Designing a nanobody against a DUF2116 family Zn-ribbon protein

How does a binder cover a surface where greasy and charged side chains sit next to one another? Nonpolar groups gain from being shielded from water, while charged groups pay for burial unless they find a partner. This site, on a DUF2116 family Zn-ribbon domain-containing protein from a Saprospiraceae bacterium, poses both problems at once.

The target sequence is: METDKRNCKVCDETIHGRRDKQFCSDHCRATYYNNLNSDITTFMRRINYTIRKNRSILCRLNPNGKARVHRMRLVDSGLNFDYYTNVYKTRNGKTYYFCYDQGYLELEDDFFALVVKENYVG

The starting binder is a nanobody of 114 residues: QVQLQESGGGLVQAGGSLRLSCAASGSITDSDAMGWYRQAPGKQREFVAISLGSRTAYAGSVKGRFTISRDNAKNTVYLQMNSLEPEDTAVYYCNVEKGTTEYWGQGTQVTVSA

All structures and binding effects described here are computed predictions, and none has been measured. Numbering runs sequentially along each chain and follows no antibody scheme.

At the start, the binder's CDR2 loop meets a target helix. Binder Leu52 rests against target Met72, Arg73 and Asp76, while binder Ile50 and Arg55 also touch that methionine. In CDR3, Glu97 and Gly99 engage target Arg73, and Thr100 lies against target Leu61 and Pro63. Framework Phe47 covers target Asp109 and Phe111. Each candidate makes a substitution in the best binder so far, called the template, and is compared with it.

1. Would Gly99Glu, in CDR3, be a gain or a loss for binding? Neither one, the prediction says. Gly99 makes a backbone hydrogen bond to target Arg73, whereas the glutamate only grazes that residue. Binder Glu97 picks up a backbone hydrogen bond to the same arginine, so the changes may offset each other. The template keeps its glycine.

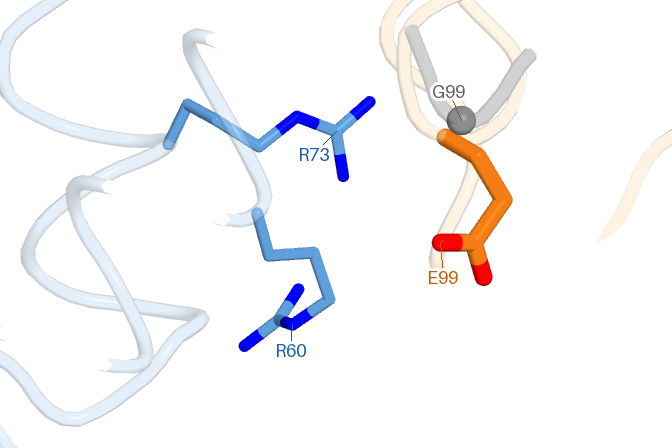
Gly99Glu is shown with the old residue in gray, the new side chain in orange, and target Arg60 and Arg73 in blue. In every panel, a dashed line is a polar contact in that particular model; the discussion ignores those that don't recur across predictions.

2. What is the impact of Leu52Lys, in CDR2, on binding strength? Predicted binding strength decreases. Leucine lies against target Met72, Arg73 and Asp76, but the lysine candidate cannot be placed reliably, so its contacts are unknown. A positive charge may be unwelcome beside a methionine and an arginine. Leu52 stays.

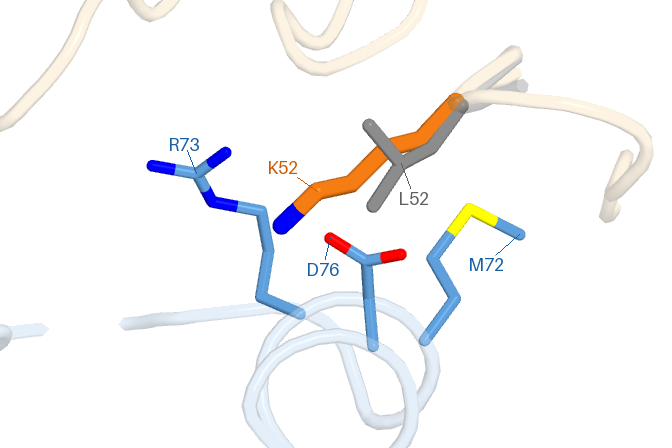
Leu52Lys is laid onto the template's pose beside target Met72, Arg73 and Asp76.

3. How does Arg55Tyr, in CDR2, affect affinity for the target? Computed affinity decreases. Arg55 leans on target Met72, and with tyrosine no dependable binding arrangement emerges. Aromatic rings often pair well with methionine, so the loss suggests that arginine's charge or flexibility matters here. The template is unchanged.

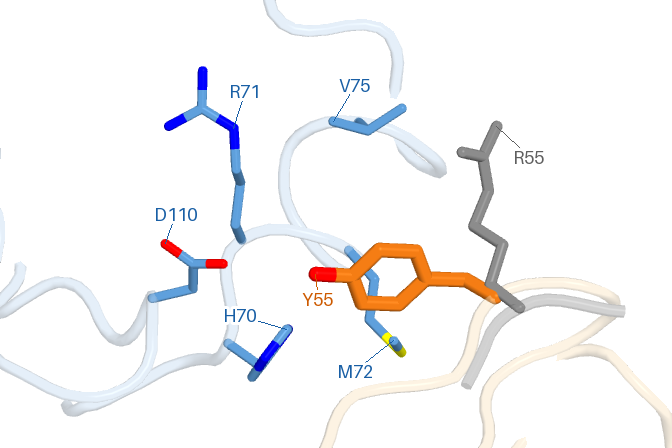
Arg55Tyr is overlaid on the template's pose near target His70, Arg71, Met72, Val75 and Asp110.

4. Does Ser31Met, in CDR1, improve, impair or maintain binding? It is predicted to impair it. Ser31 has no steady contact with the target, and the methionine candidate's position is uncertain, so the contacts do not explain this result. Serine is retained.

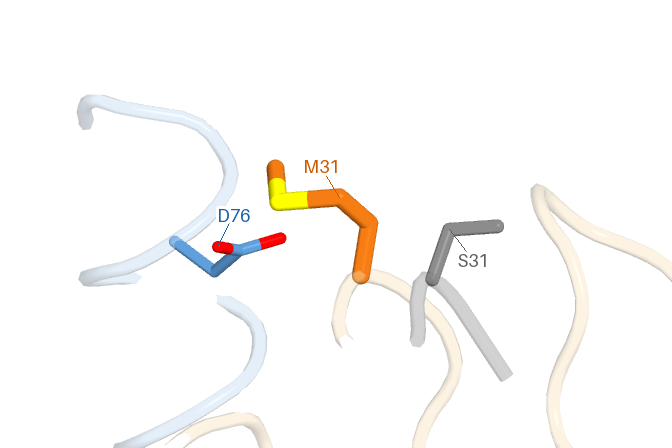
Ser31Met is shown with target Asp76.

5. Would dropping Leu52Glu from the panel mean missing a better binder? No, modelled binding declines, and the substitution is dropped. Leucine's fit against target Met72, Arg73 and Asp76 gives way to a poorly defined complex. Since both charges fare worse at this position, the likely cost is the loss of leucine's nonpolar surface.

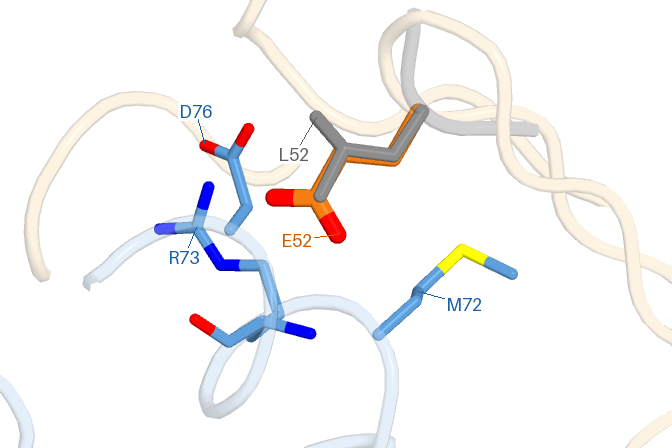
Leu52Glu is laid onto the template's pose beside target Met72, Arg73 and Asp76.

6. Would Leu52Asn be a gain or a loss for binding? A predicted loss. Asparagine is neutral and close to leucine in size, yet this candidate also lacks a trustworthy placement. A polar amide is probably a poor partner for target Met72 and the hydrocarbon stem of target Arg73. Leucine stays.

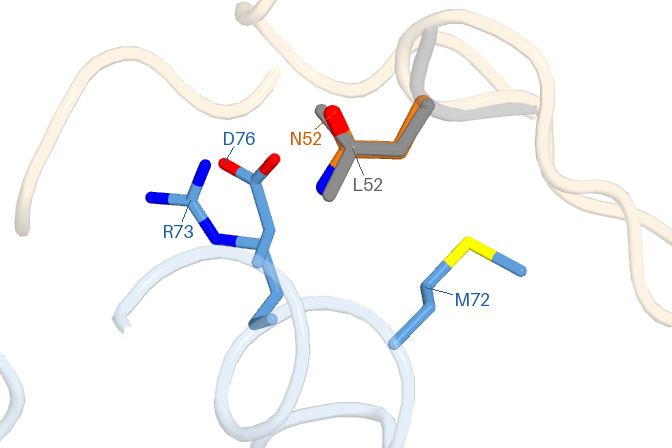
Leu52Asn is overlaid on the template's pose with target Met72, Arg73 and Asp76.

7. What does Glu102Gln, in CDR3, do to binding strength? Predicted binding strength increases. Neither the glutamate nor the glutamine touches the target consistently, so no direct contact accounts for the gain, although removing a negative charge could act indirectly. This candidate becomes the template, and Gln102 is carried forward.

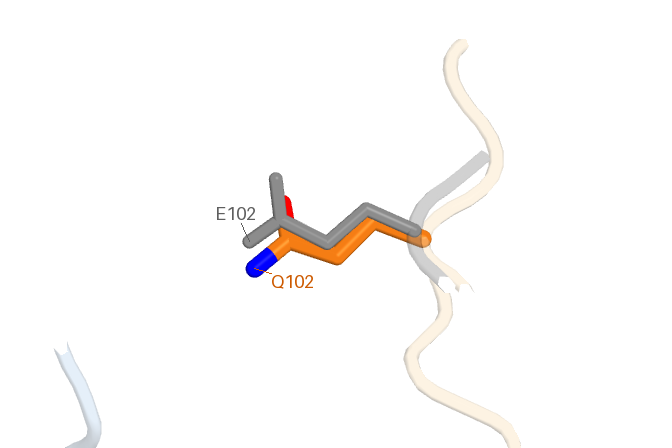
Glu102Gln is shown with no target residue near enough to be drawn.

8. What effect does Ile50Pro, in CDR2, have on affinity? Computed affinity falls sharply. Ile50 nestles against target His70 and Met72, while the proline candidate has no well-defined place on the target. Proline offers less nonpolar reach, lacks a backbone NH and constrains the chain, so it may disturb both the packing and the local fold. Ile50 remains.

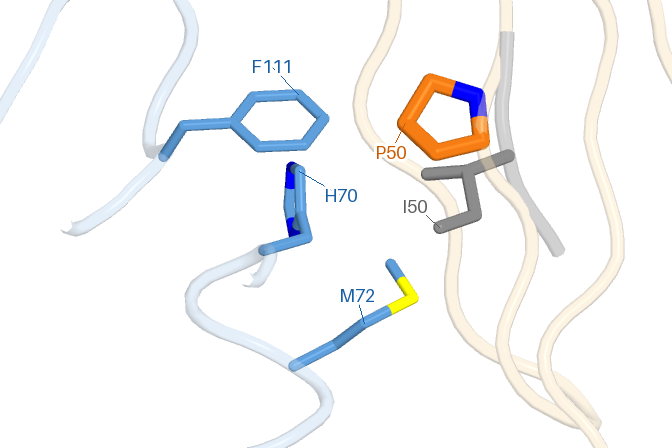
Ile50Pro is laid onto the template's pose near target His70, Met72 and Phe111.

9. Is Arg55Leu likely to improve, impair or maintain binding? It is expected to impair it severely. Leucine could in principle replace arginine's contact with target Met72, but no reliable complex emerges. As with tyrosine, the inference is that nonpolar bulk cannot stand in for a long, positively charged side chain. The template keeps Arg55.

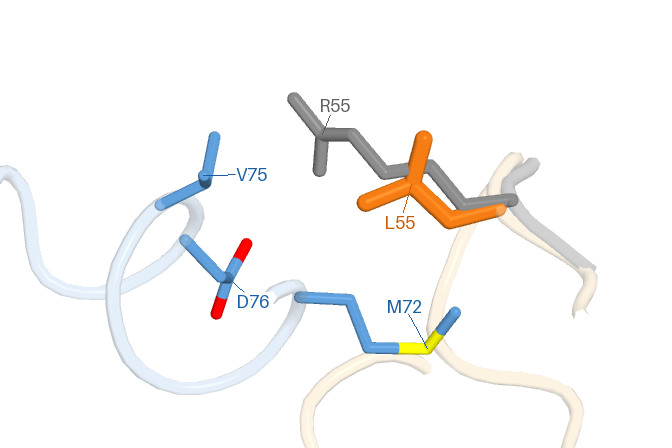
Arg55Leu is overlaid on the template's pose beside target Met72, Val75 and Asp76.

10. Would leaving out Gly53Arg, in CDR2, mean missing a better binder? Yes, it is predicted to bind better. Gly53 has no lasting contact with the target, whereas the arginine lies against target Asp76 and forms a salt bridge with it. Giving that acid a complementary charge plausibly explains the gain. Arg53 joins Gln102 in the template.

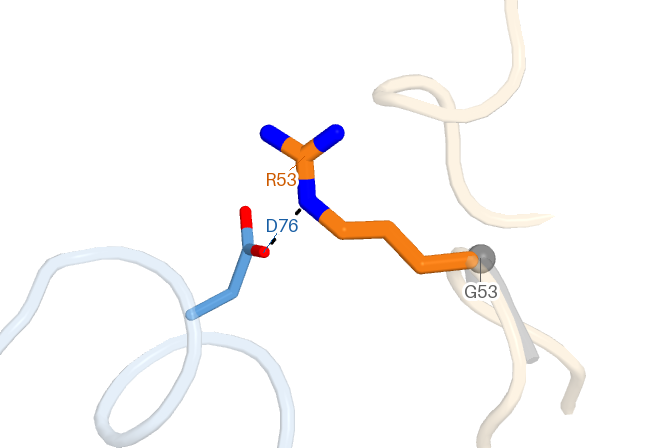
Gly53Arg is shown with target Asp76.

11. With Arg53 in the binder, would Arg55Leu be a gain or a loss? A large predicted loss. In this template Arg55 only brushes target Met72, Val75 and Asp76, and the leucine does settle against the methionine, so packing does not explain the drop. Positive charge near target Asp76 may count even without close contact, which would also fit the tyrosine result. Arg55 is kept.

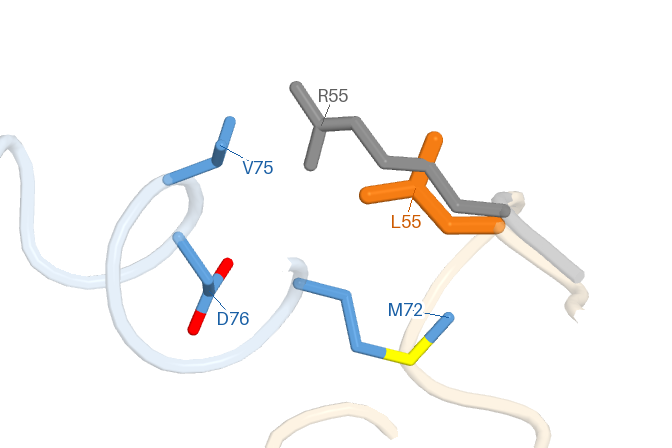
Arg55Leu is shown with target Met72, Val75 and Asp76.

12. How does Glu97Phe, in CDR3, change binding strength? Modelled binding strength decreases greatly. Glu97 forms a salt bridge with target Arg73, and the phenylalanine candidate cannot be positioned with confidence. The substitution removes a charge and adds a bulky ring, and either could be responsible. The glutamate stays.

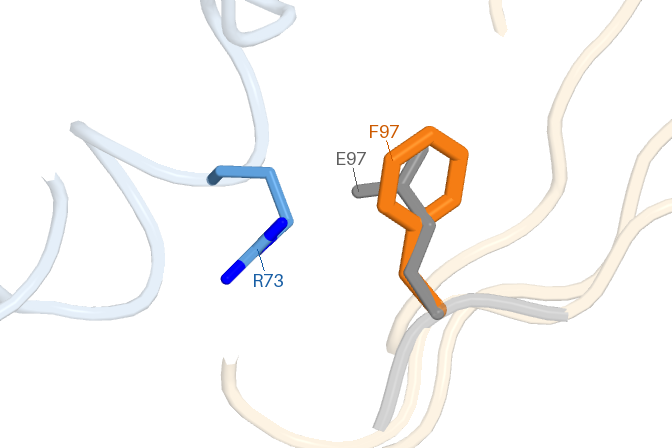
Glu97Phe is laid onto the template's pose beside target Arg73.

13. How does Leu52Val affect affinity? Predicted affinity drops steeply. Leucine spans target Met72, Arg73 and Asp76, but with valine the complex is uncertain. Valine is nonpolar too, though shorter and branched closer to the backbone. Taken with the polar substitutions, this suggests that the position needs leucine's reach and shape as well as its greasiness. The template is unchanged.

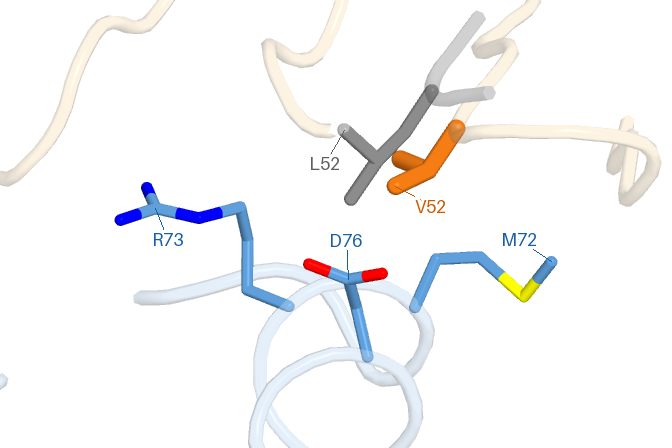
Leu52Val is shown with target Met72, Arg73 and Asp76.

14. Does Ala33Ile, in CDR1, improve, impair or maintain binding? It is predicted to improve it. Alanine scarcely reaches target Arg73, while isoleucine presses against both that residue and target Met72, probably filling spare room. The surrounding contacts shift too: target Arg73 gains backbone hydrogen bonds with binder Ser31 and Glu97, loses the one with binder Gly99, and no longer rests against binder Leu52. Ile33 enters the template alongside Arg53 and Gln102.

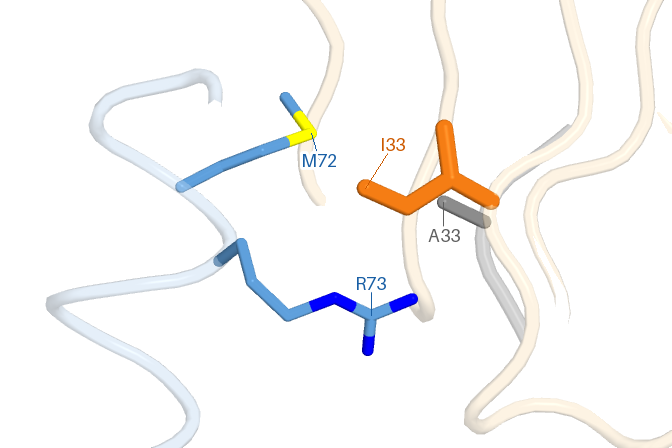
Ala33Ile is shown with target Met72 and Arg73.

15. On this template, would passing over Gly99Glu mean missing a better binder? No, computed binding is about the same. Gly99 now only skims target Arg73. The glutamate lies against target Arg60 and Leu61 and forms a salt bridge with the former, and binder Lys98 gains a backbone hydrogen bond to target Arg73. These contacts bring no clear benefit, perhaps because taking a carboxylate out of water costs as much as it returns. Glycine stays.

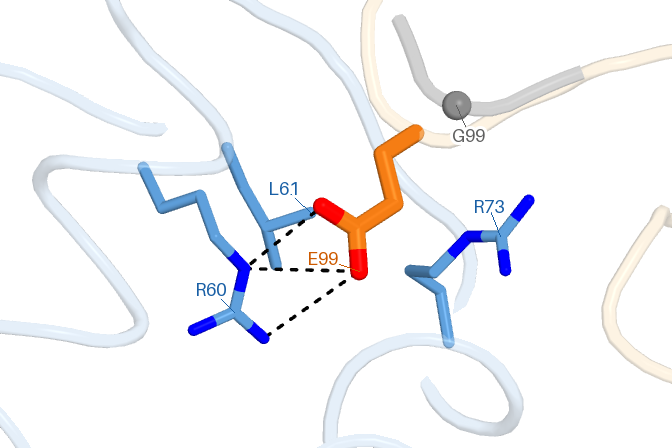
Gly99Glu is shown with target Arg60, Leu61 and Arg73.

16. Would Glu97Gln be a gain or a loss for binding? A large loss, by prediction. Glutamine keeps the backbone hydrogen bond to target Arg73 but gives up the salt bridge. Because the two side chains are nearly the same shape, this points to the negative charge, which phenylalanine also lacks. Glu97 is retained.

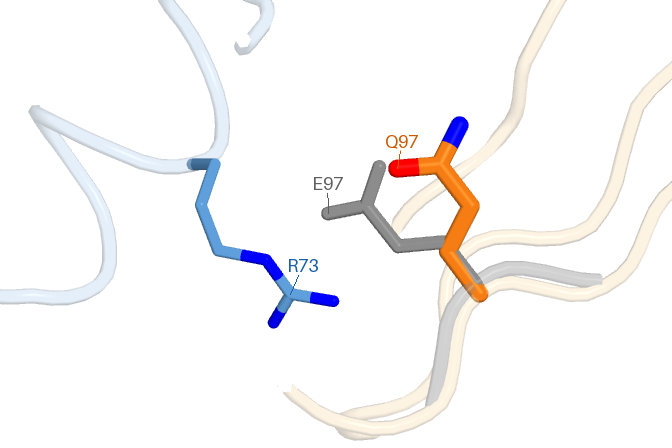
Glu97Gln is shown with target Arg73.

17. What is the impact of Ile33Tyr on binding strength? Predicted binding strength decreases greatly. Isoleucine fits against target Met72 and Arg73, whereas the tyrosine candidate yields no convincing placement. A space that alanine underfills and isoleucine suits may be too tight for a rigid ring with a polar tip. Ile33 stays.

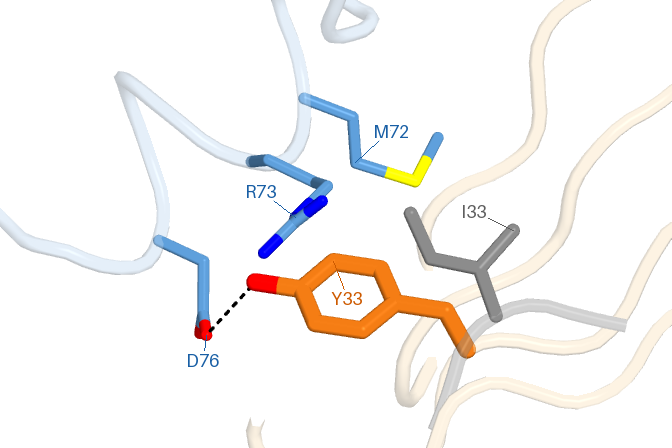
Ile33Tyr is shown with target Met72, Arg73 and Asp76.

The best design overall is candidate 14, which carries Ala33Ile + Gly53Arg + Glu102Gln. It is predicted to bind far better than the starting nanobody, and its interface is modelled with confidence.

Its sequence is: QVQLQESGGGLVQAGGSLRLSCAASGSITDSDIMGWYRQAPGKQREFVAISLRSRTAYAGSVKGRFTISRDNAKNTVYLQMNSLEPEDTAVYYCNVEKGTTQYWGQGTQVTVSA

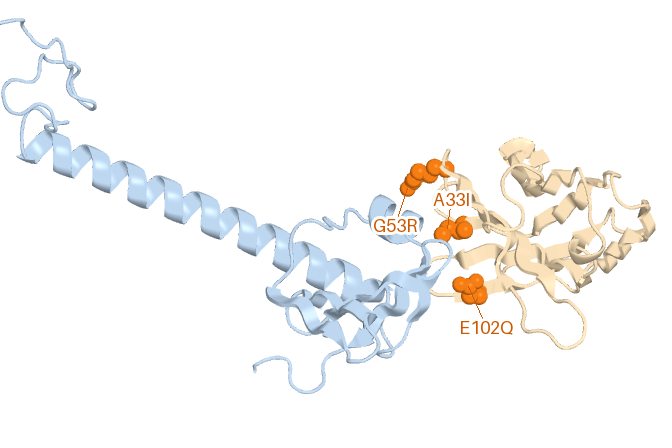
The whole final complex is shown with the target in pale blue, the binder in pale orange, and the side chains changed by Ala33Ile + Gly53Arg + Glu102Gln as orange spheres.

What does this target want from a binder? The predictions favor closely fitted aliphatic side chains around target Met72: isoleucine at binder positions 33 and 50, and leucine at 52. They also favor opposite charges for the nearby charged residues. Binder Glu97 pairs with target Arg73, which backbone hydrogen bonds from binder Ser31 and Glu97 help to hold. In the final design, binder Arg53 and Arg55 both form salt bridges with target Asp76, and Arg55 also rests on target Met72. Away from direct contact, glutamine is preferred to glutamate at binder position 102.

Other binder residues complete the interface, although no candidate tests them. Phe47 covers target Asp109 and Phe111, Gly60 makes a backbone hydrogen bond to target Asp109, and Thr100 lies against target Leu61 and Pro63.

In the binder, the predictions disfavor removing the charge at 55 or 97, putting a polar or shorter side chain at 52, and introducing proline at 50, tyrosine at 33 or methionine at 31. Glutamate at 99 is tolerated, but earns no predicted advantage even when it makes a salt bridge.